Antibody Fv swaps against a PadR family transcriptional regulator

Target, a PadR family transcriptional regulator from Acidobacteriota bacterium (residues unprefixed): MTEPYLGEFEQTVLLAILRVGDDAYAIPILDQIHEHTGRRVARGALYTALDRLEAKGCLRSRVGEPLAERGGRARRYYTVTPGALRALKQARASLLRLWRGLEARLDSKS

Starting Fv (heavy chain H: and light chain L:, each numbered sequentially): VH: EVQLVESGGGLMRPGGSLKLSCAASGFTFSKWYMSWVRQTPEKRLEWVAYINDKGDEIYYADTEKGRFTISRDNAKNTLYLQLSSLKIEDTAMYYCVRVRPYSGTLAYWGQGTSVTVSS VL: DIKMTQSPSSMYASLGERVTFTCKASQDVDHSLSWFQQRPGKSPKTLIYRANLKLDGVPSRFSGSGSGQDYSLTISSLEYEDMGVYFCLQNDKLPPTFGGGTKLELK

Backbone model:
Amino acid sequence: MTEPYLGEFEQTVLLAILRVGDDAYAIPILDQIHEHTGRRVARGALYTALDRLEAKGCLRSRVGEPLAERGGRARRYYTVTPGALRALKQARASLLRLWRGLEARLDSKS
Amino acid sequence: EVQLVESGGGLMRPGGSLKLSCAASGFTFSKWYMSWVRQTPEKRLEWVAYINDKGDEIYYADTEKGRFTISRDNAKNTLYLQLSSLKIEDTAMYYCVRVRPYSGTLAYWGQGTSVTVSS
Amino acid sequence: DIKMTQSPSSMYASLGERVTFTCKASQDVDHSLSWFQQRPGKSPKTLIYRANLKLDGVPSRFSGSGSGQDYSLTISSLEYEDMGVYFCLQNDKLPPTFGGGTKLELK
């Protein structure tokens, strides 16, 4: 079986969505990325990644209910798909295999 | 672990000045927004000021405009609040607060330092 | 300034009960609503942000809900350690403003 390829930032976005949990949308996703990676990501860059991930079948989105309410806007919420979870697990496993035997060298006191 | 330790509070007369400090540890201080919030003797919480990670975007409550100055020294991992022209109503516990930059969430609160202004 | 109203100012509940706090804003604050707990003698601790999202380490019995001007914090089953004062805060518009708090006491 072939899982979709996930770039480094795409993996970061998916993991941030998982950390937010239910009702993930742009603001808390950006907070999670910043808190855990220190990166200040522009909203536009996030929306581009979200669109690409949804097009790849890695995310599902829904428009916020019951929010016919305001003059503002419906908020778009994102959920990581089972396929994306499998791709994340596979990416992690591959990197861990490459790390194997290198820990001492990369943790070196050099 | 994450720690915010405020200091510099004390007893002052009206018109006096005082500089509060907040020593931060356990996180990369220079990447976080920060705020001061105070709690009056009546237990009301009042936002005082906040400052972004670089120190170049600053906001104050209207009641403190012109009297208080928020600043930070990222090399020393320290947040400051300079209080000037103190009034009796500035009596409060002053908290240093770590702020999430996107949501503006007041995410972690220090222990507070007490400021009392009385004649 | 946006006025945040919390009522009642105090309430009593028994261990194991479901407790709901309310917070009303004078205008729509677009989910920019946080909840804080202050235990006796302690500094405030943030529980909920963006109306319904929990901070790390916040017990599962806490949940937030609401939209527009009306927001709620619920404790599904009250525990002894939950005694204290609960505050809401809006940060949709400057200045951020707090509610007056609701004190929760054991029956």
């Amino acid at each position: 079986m072939t899982e979709p390829y996930l770039g480094e930032f795409e993996q970061t976005v998916l993991l941030a969505i998982l950390r937010v949990g239910d009702d993930a949308y742009a603001i808390p996703i950006l907070d999670q990325i910043h808190e855990h990676t220190g990166r200040r990501v522009a909203r536009g860059a996030l929306y581009t990644a979200l669109d690409r991930l949804e097009a790849k079948g890695c995310l599902r989105s829904r428009v916020g209910e019951p929010l016919a309410e305001r003059g503002g806007r419906a908020r778009r919420y994102y959920t990581v798909t089972p396929g994306a979870l499998r791709a994340l697990k596979q990416a992690r496993a591959s990197l861990l295999r490459l790390w194997r035997g290198l820990e001492a060298r990369l943790d070196s006191k050099s | 672990e994450v720690q915010l330790v405020e200091s510099g509070g004390g007893l002052m007369r009206p018109g006096g000045s005082l500089k509060l400090s907040c020593a931060a540890s356990g996180f990369t201080f220079s990447k976080w927004y920060m705020s001061w919030v105070r709690q009056t003797p009546e237990k009301r919480l009042e936002w005082v000021a906040y400052i972004n990670d670089k120190g170049d975007e600053i906001y104050y409550a209207d009641t403190e405009k012109g009297r208080f100055t928020i600043s930070r020294d990222n090399a020393k991992n320290t947040l400051y609040l300079q209080l000037s022209s103190l009034k009796i109503e500035d009596t409060a516990m002053y908290y240093c607060v770590r702020v999430r930059p996107y949501s503006g969430t007041l995410a972690y609160w220090g222990q507070g330092t007490s400021v009392t202004v009385s004649s | 300034d946006i006025k945040m109203t919390q009522s009642p100012s105090s309430m009593y509940a028994s261990l194991g009960e479901r407790v709901t706090f309310t917070c009303k804003a004078s205008q729509d604050v677009d989910h920019s609503l946080s909840w804080f707990q202050q235990r006796p003698g302690k500094s405030p601790k943030t529980l909920i942000y963006r109306a319904n999202l929990k901070l790390d380490g916040v017990p599962s019995r806490f949940s937030g809900s609401g939209s527009g001007q009306d927001y709620s914090l619920t404790i599904s089953s009250l525990e002894y350690e939950d005694m204290g004062v609960y505050f809401c805060l809006q940060n949709d518009k400057l200045p951020p403003t707090f509610g007056g708090g609701t004190k929760l006491e054991l029956k």

All structures and changes in binding described here were computed from modelled interfaces, and none was measured.

Round 1 combined H:P101A with L:D28L. H:Pro101, in CDR-H3, had rested against target His34 and Arg40, while L:Asp28, in CDR-L1, lay near the similarly charged Glu69. The variant was a better predicted binder and became the parent. H:Ala101 made only glancing contact, but L:Leu28 settled against Glu69, which also gained a backbone hydrogen bond with L:Gly68; a bond from L:Asn52 to Asp23 was lost. Relief of charge repulsion may have helped, though neither swap was tested alone.

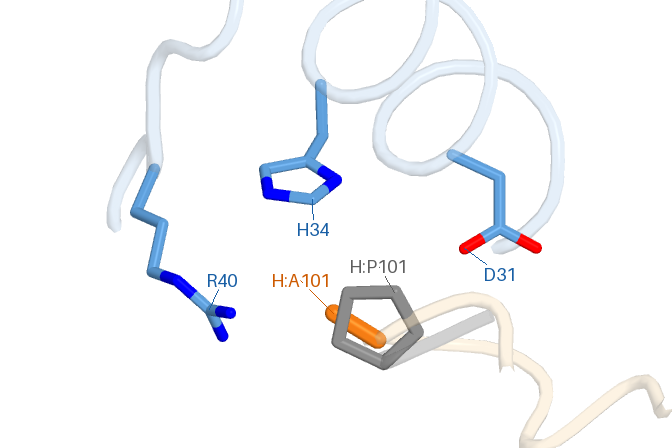
H:P101A beside Asp31, His34 and Arg40, with the old side chain gray, the new one orange and target residues blue. Throughout, dashed lines are the polar contacts of just the one model drawn; only those that persist from model to model count as bonds in the text.

Round 2 made H:Y102S and H:S103I in CDR-H3. H:Tyr102 had lain against Leu30 and Asp31 and hydrogen-bonded to the Val41 backbone. Both loop residues had backbone hydrogen bonds to Asp31, which the H:Ser103 hydroxyl also engaged. The predicted effect was strongly negative. The Fv could no longer be placed reliably, perhaps because removing the ring and replacing a small hydroxyl with a branched hydrophobe undid the network around Asp31.

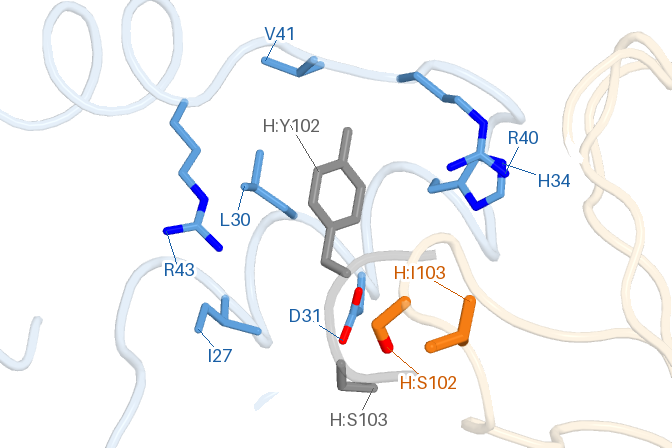
H:Y102S and H:S103I with target Leu30, Asp31, His34 and Val41.

Round 3 paired L:D30E with L:L53F. L:Asp30, in CDR-L1, had touched Glu69 and Arg70 and formed a salt bridge with Arg75; L:Leu53, in CDR-L2, sat on Val20 and Pro28. By the model, this variant was less likely to bind, and it was dropped. L:Phe53 reached additionally to Asp23 and Tyr25, whereas L:Glu30 kept only the Glu69 contact. The lost salt bridge was a plausible cost, suggesting that the acid's length mattered.

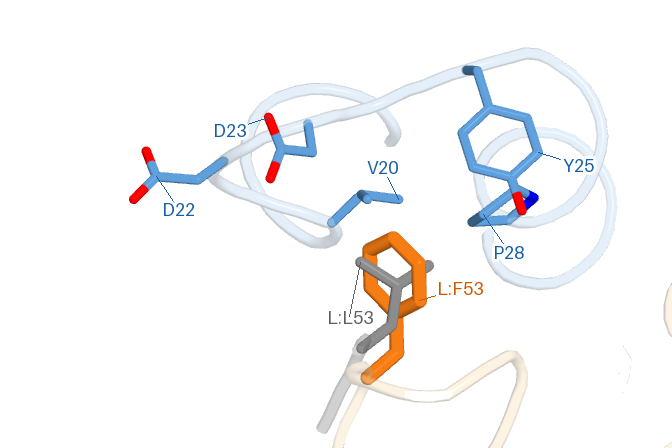
L:L53F among target Val20, Asp23, Tyr25 and Pro28.

In round 4 the swaps were L:L28Y and L:D56N. L:Leu28 had leaned on Glu69, and L:Asp56, in CDR-L2, had a salt bridge to Arg19. The pair was predicted to be neutral, so the parent stayed. L:Tyr28 only grazed Leu67 and Glu69, L:Asn56 hardly reached Arg19, and the L:Gly68 bond disappeared. Meanwhile H:Tyr102 gained contact with His34 and L:Asn52 recovered its bond to Asp23, which may have offset the losses.

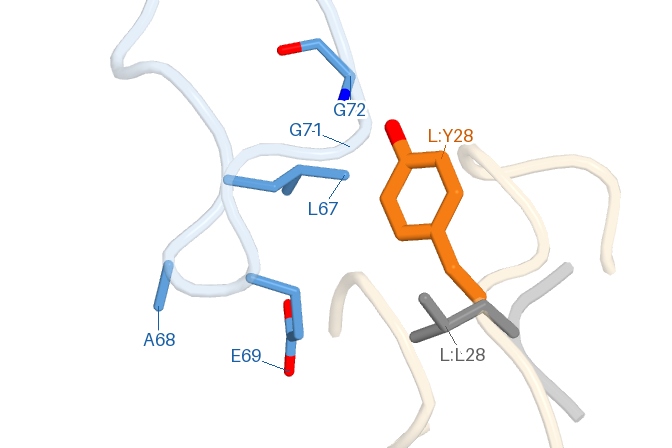
L:L28Y next to target Leu67, Ala68 and Glu69.

Round 5 introduced H:Y33M and H:A101G. H:Tyr33, in CDR-H1, had lain along Arg40 and hydrogen-bonded to it, while H:Ala101 brushed Asp31, His34 and Arg40. The result was a poorer predicted binder. Methionine kept little contact with Arg40, and glycine merely skimmed Asp31. A looser hold on Arg40 or a more flexible CDR-H3 could each have been responsible.

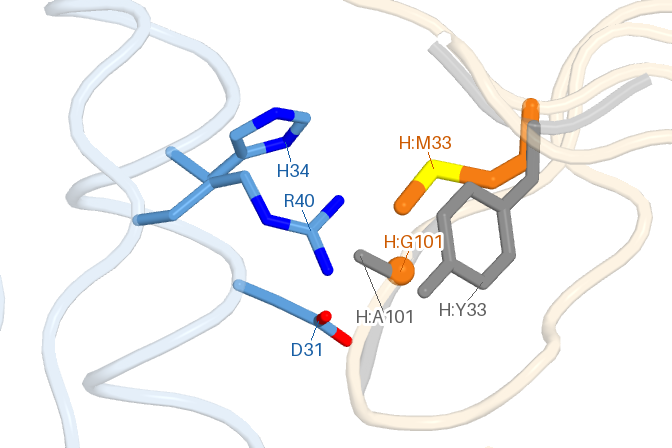
H:Y33M and H:A101G with target Asp31, His34 and Arg40.

Round 6 tested H:R100Y alone. This CDR-H3 arginine had contacted Asp31 and formed a salt bridge with Glu35, both on a target helix. The swap was predicted to be beneficial and was carried forward. H:Tyr100 lay across both acids, H:Ala101 came against His34, and the framework residue L:Tyr49 gained a hydrogen bond to Gln32. A broad ring apparently fitted this helical surface well enough to outweigh the lost charge pair.

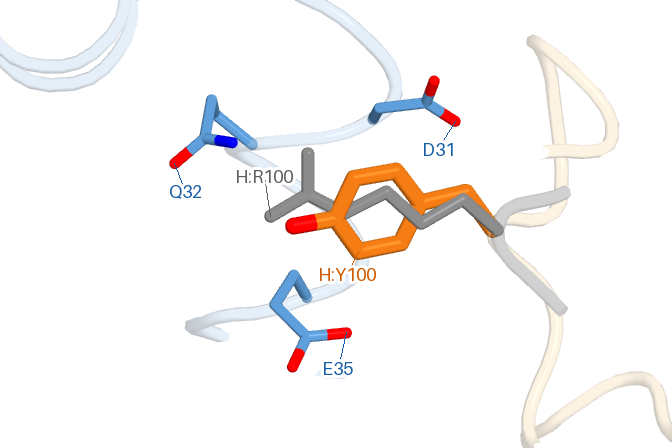
H:R100Y facing target Asp31, Gln32 and Glu35.

Round 7 brought in H:A101N and H:Y102I. The alanine had touched His34, and the tyrosine had engaged Leu30, Asp31 and the Val41 backbone. This was a much poorer predicted binder. H:Asn101 added a hydrogen bond to His34, and H:Ile102 contacted Ile27, Leu30 and Asp31, but the bond to Val41 was gone. Isoleucine's lack of a ring and hydroxyl was a likely cause, although the larger residue at H:101 could also have contributed.

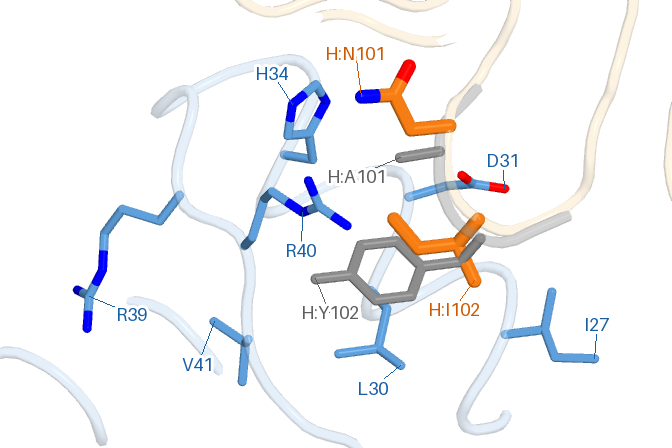
H:A101N and H:Y102I near target Ile27, Leu30, Asp31, His34 and Val41.

Round 8 coupled H:D53E with the reversion H:Y100R. H:Asp53, in CDR-H2, had a salt bridge to Arg40, and H:Tyr100 covered Asp31 and Glu35. Together they had a negative predicted effect. H:Glu53 kept the bridge and H:Arg100 regained its own to Glu35, but L:Tyr49 lost its bond to Gln32 and L:Leu28 lost a contact with Ala68. Undoing round 6 could account for the result, leaving the glutamate's effect unclear.

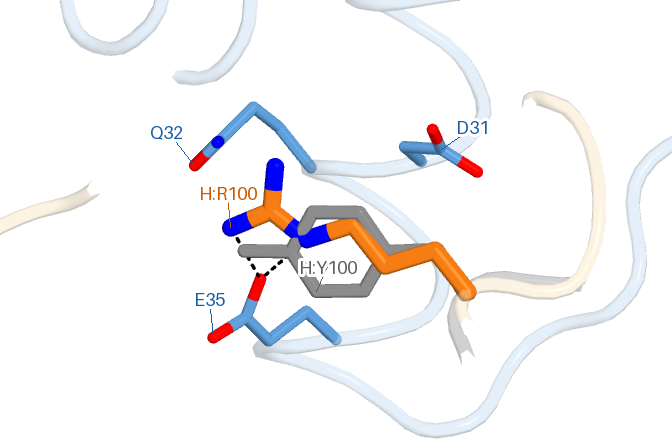
H:Y100R alongside target Asp31, Gln32 and Glu35.

Round 9 made H:Y100F and L:L53K, replacing the tyrosine on Asp31 and Glu35 and the leucine on Val20 and Pro28. The variant was about as likely to bind as the parent, by the model, and was not kept. Both new residues preserved those contacts, and L:Lys53 added hydrogen bonds to the backbone of Asp22 and Asp23. Unless the swaps offset each other, the ring at H:100 mattered more than its hydroxyl.

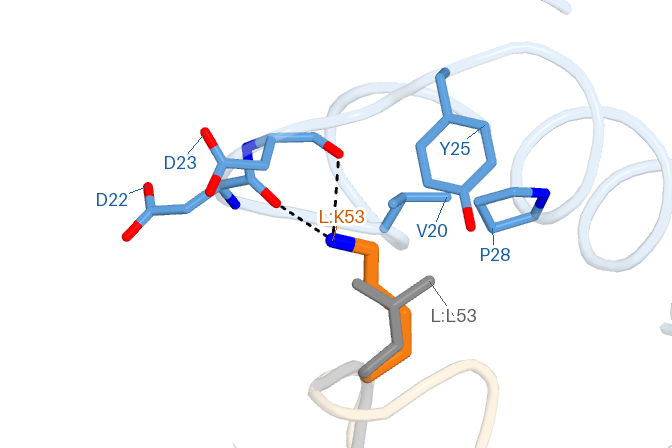
L:L53K with target Val20, Asp22, Asp23 and Pro28.

Round 10 joined H:S103Y to L:R50M. H:Ser103 had hydrogen-bonded to Asp31; L:Arg50, in CDR-L2, had bonded to Tyr25, touched Ile27 and sat near the like charge of Arg75. The combination was predicted to be highly deleterious. No dependable binding geometry emerged, so new contacts could not be assigned. Tyrosine may have been too bulky for the serine's place, but the methionine's share was unknown.

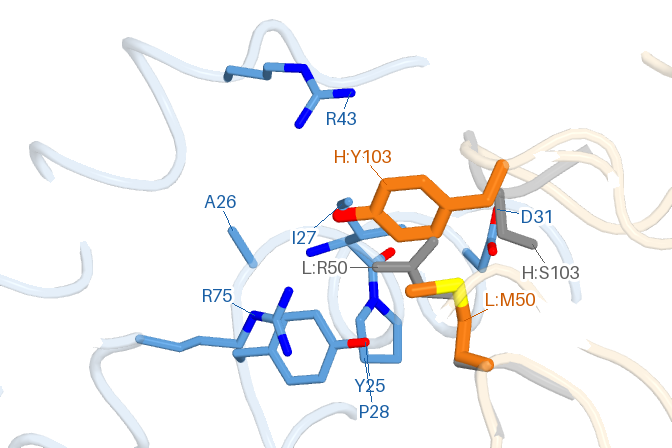
H:S103Y and L:R50M laid onto the parent's pose, with target Tyr25, Ile27, Asp31 and Arg75.

In round 11, H:R98S and H:S103G both fell in CDR-H3. H:Arg98 had formed a salt bridge with Glu35, a helical turn from where H:Ser103 held Asp31. The model made this Fv far less likely to bind. Its position on the target was uncertain, plausibly because side-chain partners for both acids were removed at once.

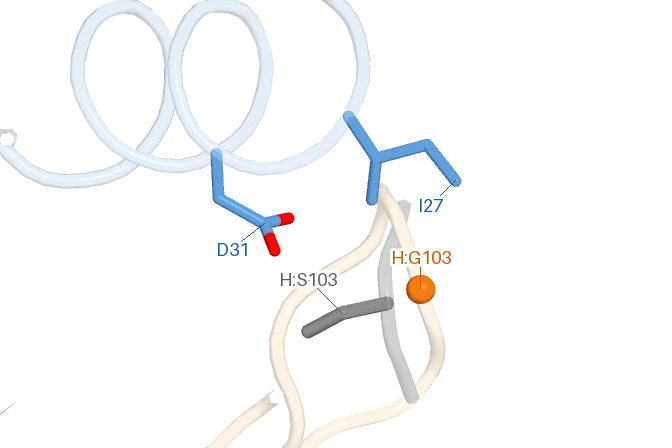
H:S103G overlaid on the parent's pose, beside target Ile27 and Asp31.

Round 12 was the single swap H:Y102E, at the tyrosine that met Leu30, Asp31 and the Val41 backbone. Its predicted effect was negative. H:Glu102 touched Ile27 and Leu30, kept the backbone bond to Asp31 and formed a salt bridge with Arg43. However, the Val41 bond vanished, as did the contact between H:Ala101 and His34. The new charge pair seemed unable to replace the tyrosine's shape and hydrogen bonding.

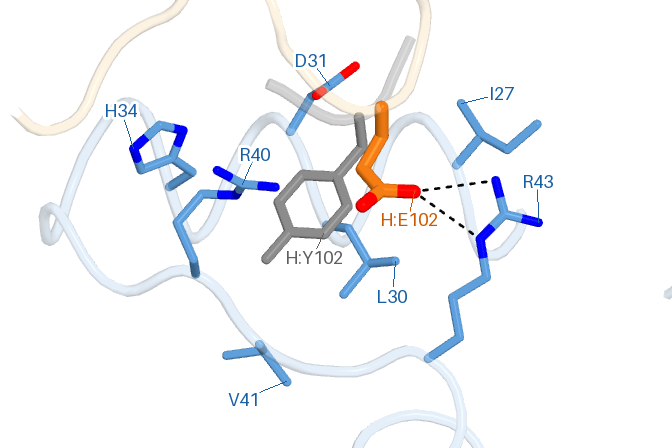
H:Y102E among target Leu30, Asp31, Val41 and Arg43.

Round 13 tried L:R50L by itself. The arginine had contacted Tyr25 and Ile27 while lying close to Arg75. The swap was predicted to be neutral and was not adopted. L:Leu50 rested on Pro28 instead. Less repulsion from Arg75 and a new nonpolar contact may have balanced the lost hydrogen bond to Tyr25.

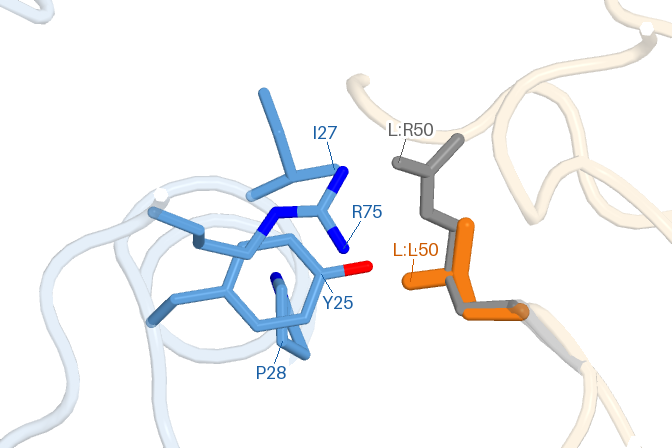
L:R50L near target Tyr25, Ile27, Pro28 and Arg75.

Round 14 combined H:Y100V and L:D30H. H:Tyr100 had spanned Asp31 and Glu35, and L:Asp30 had touched Glu69 and paired with Arg75. A far poorer predicted binder resulted, with no trustworthy placement on the target. Valine would cover less of the helix than a ring, and histidine lacks the negative charge that suited Arg75, so either swap could have hurt.

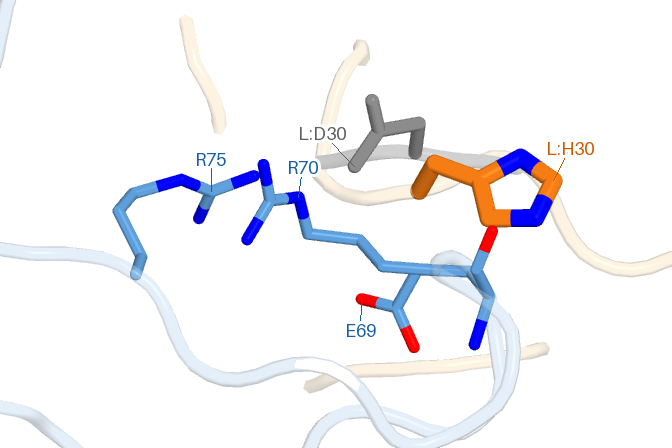
L:D30H superimposed on the parent's pose, with target Glu69, Arg70 and Arg75.

Round 15 consisted of H:Y33R and L:Y49L. H:Tyr33 had lain against Arg40, while L:Tyr49 sat on Pro28 and hydrogen-bonded to Gln32. The predicted effect was large and negative. Neither new residue held a consistent target contact, and L:Leu28 and L:Arg50 lost touch with Ala68 and Ile27, respectively. H:Arg33 was probably repelled by Arg40, and leucine had neither the reach nor the hydroxyl of L:Tyr49.

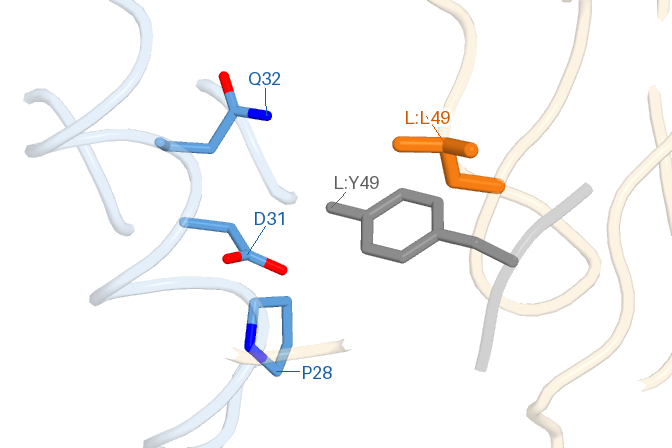
L:Y49L beside target Pro28, Asp31 and Gln32.

Round 16 paired H:W32F with L:L53F. H:Trp32, in CDR-H1, had contacted His34, Glu35 and Gly38, with a hydrogen bond to Glu35; L:Leu53 lay on Val20 and Pro28. This variant was more likely to bind, by the model, and was kept. H:Phe32 still touched His34 and Glu35, without the bond, while L:Phe53 added Asp23 and Tyr25. That wider coverage may have helped, which would implicate L:D30E in round 3, but neither phenylalanine was tested alone.

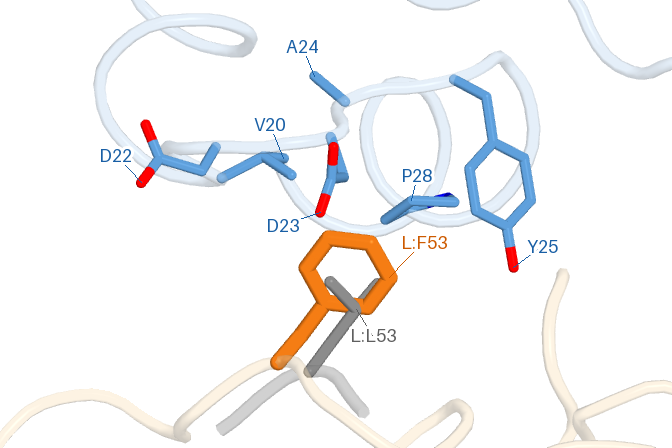
L:L53F against target Val20, Asp23, Tyr25 and Pro28.

The best design overall came from round 16 and carried H:W32F, H:R100Y, H:P101A, L:D28L and L:L53F. It was a far better predicted binder than the starting Fv, and its interface was modelled with confidence.

Final Fv: VH: EVQLVESGGGLMRPGGSLKLSCAASGFTFSKFYMSWVRQTPEKRLEWVAYINDKGDEIYYADTEKGRFTISRDNAKNTLYLQLSSLKIEDTAMYYCVRVYAYSGTLAYWGQGTSVTVSS VL: DIKMTQSPSSMYASLGERVTFTCKASQLVDHSLSWFQQRPGKSPKTLIYRANFKLDGVPSRFSGSGSGQDYSLTISSLEYEDMGVYFCLQNDKLPPTFGGGTKLELK

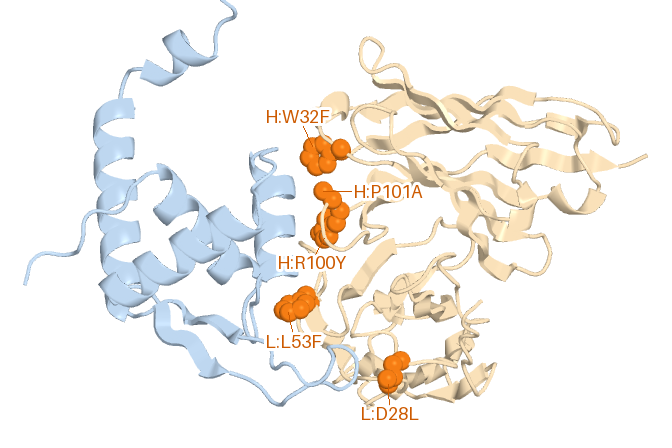
The whole final complex, with the target pale blue, the Fv pale orange and side chains that differ from the start as orange spheres.

The predictions favored a binder whose CDR-H3 fitted closely to the target helix bearing Leu30, Asp31, His34 and Glu35. Single swaps gave the firmest evidence: tyrosine was preferred to arginine at H:100, where phenylalanine also appeared acceptable, and to glutamate at H:102, where it reached the Val41 backbone. Paired swaps suggested keeping a small serine at H:103 for Asp31, arginine at H:98 for Glu35, and alanine at H:101 against His34.

Around that core, the favored design had tyrosines at H:33 for Arg40 and L:49 for Pro28 and Gln32, phenylalanines at H:32 and L:53, uncharged leucine at L:28 beside Glu69, and a short acid at L:30 for Arg75. L:50 and L:56 appeared more tolerant. The predictions argued against replacing the interface tyrosines with nonaromatic residues, resizing H:Ser103, placing a positive charge by Arg40, or trading a well-fitted ring for a salt bridge.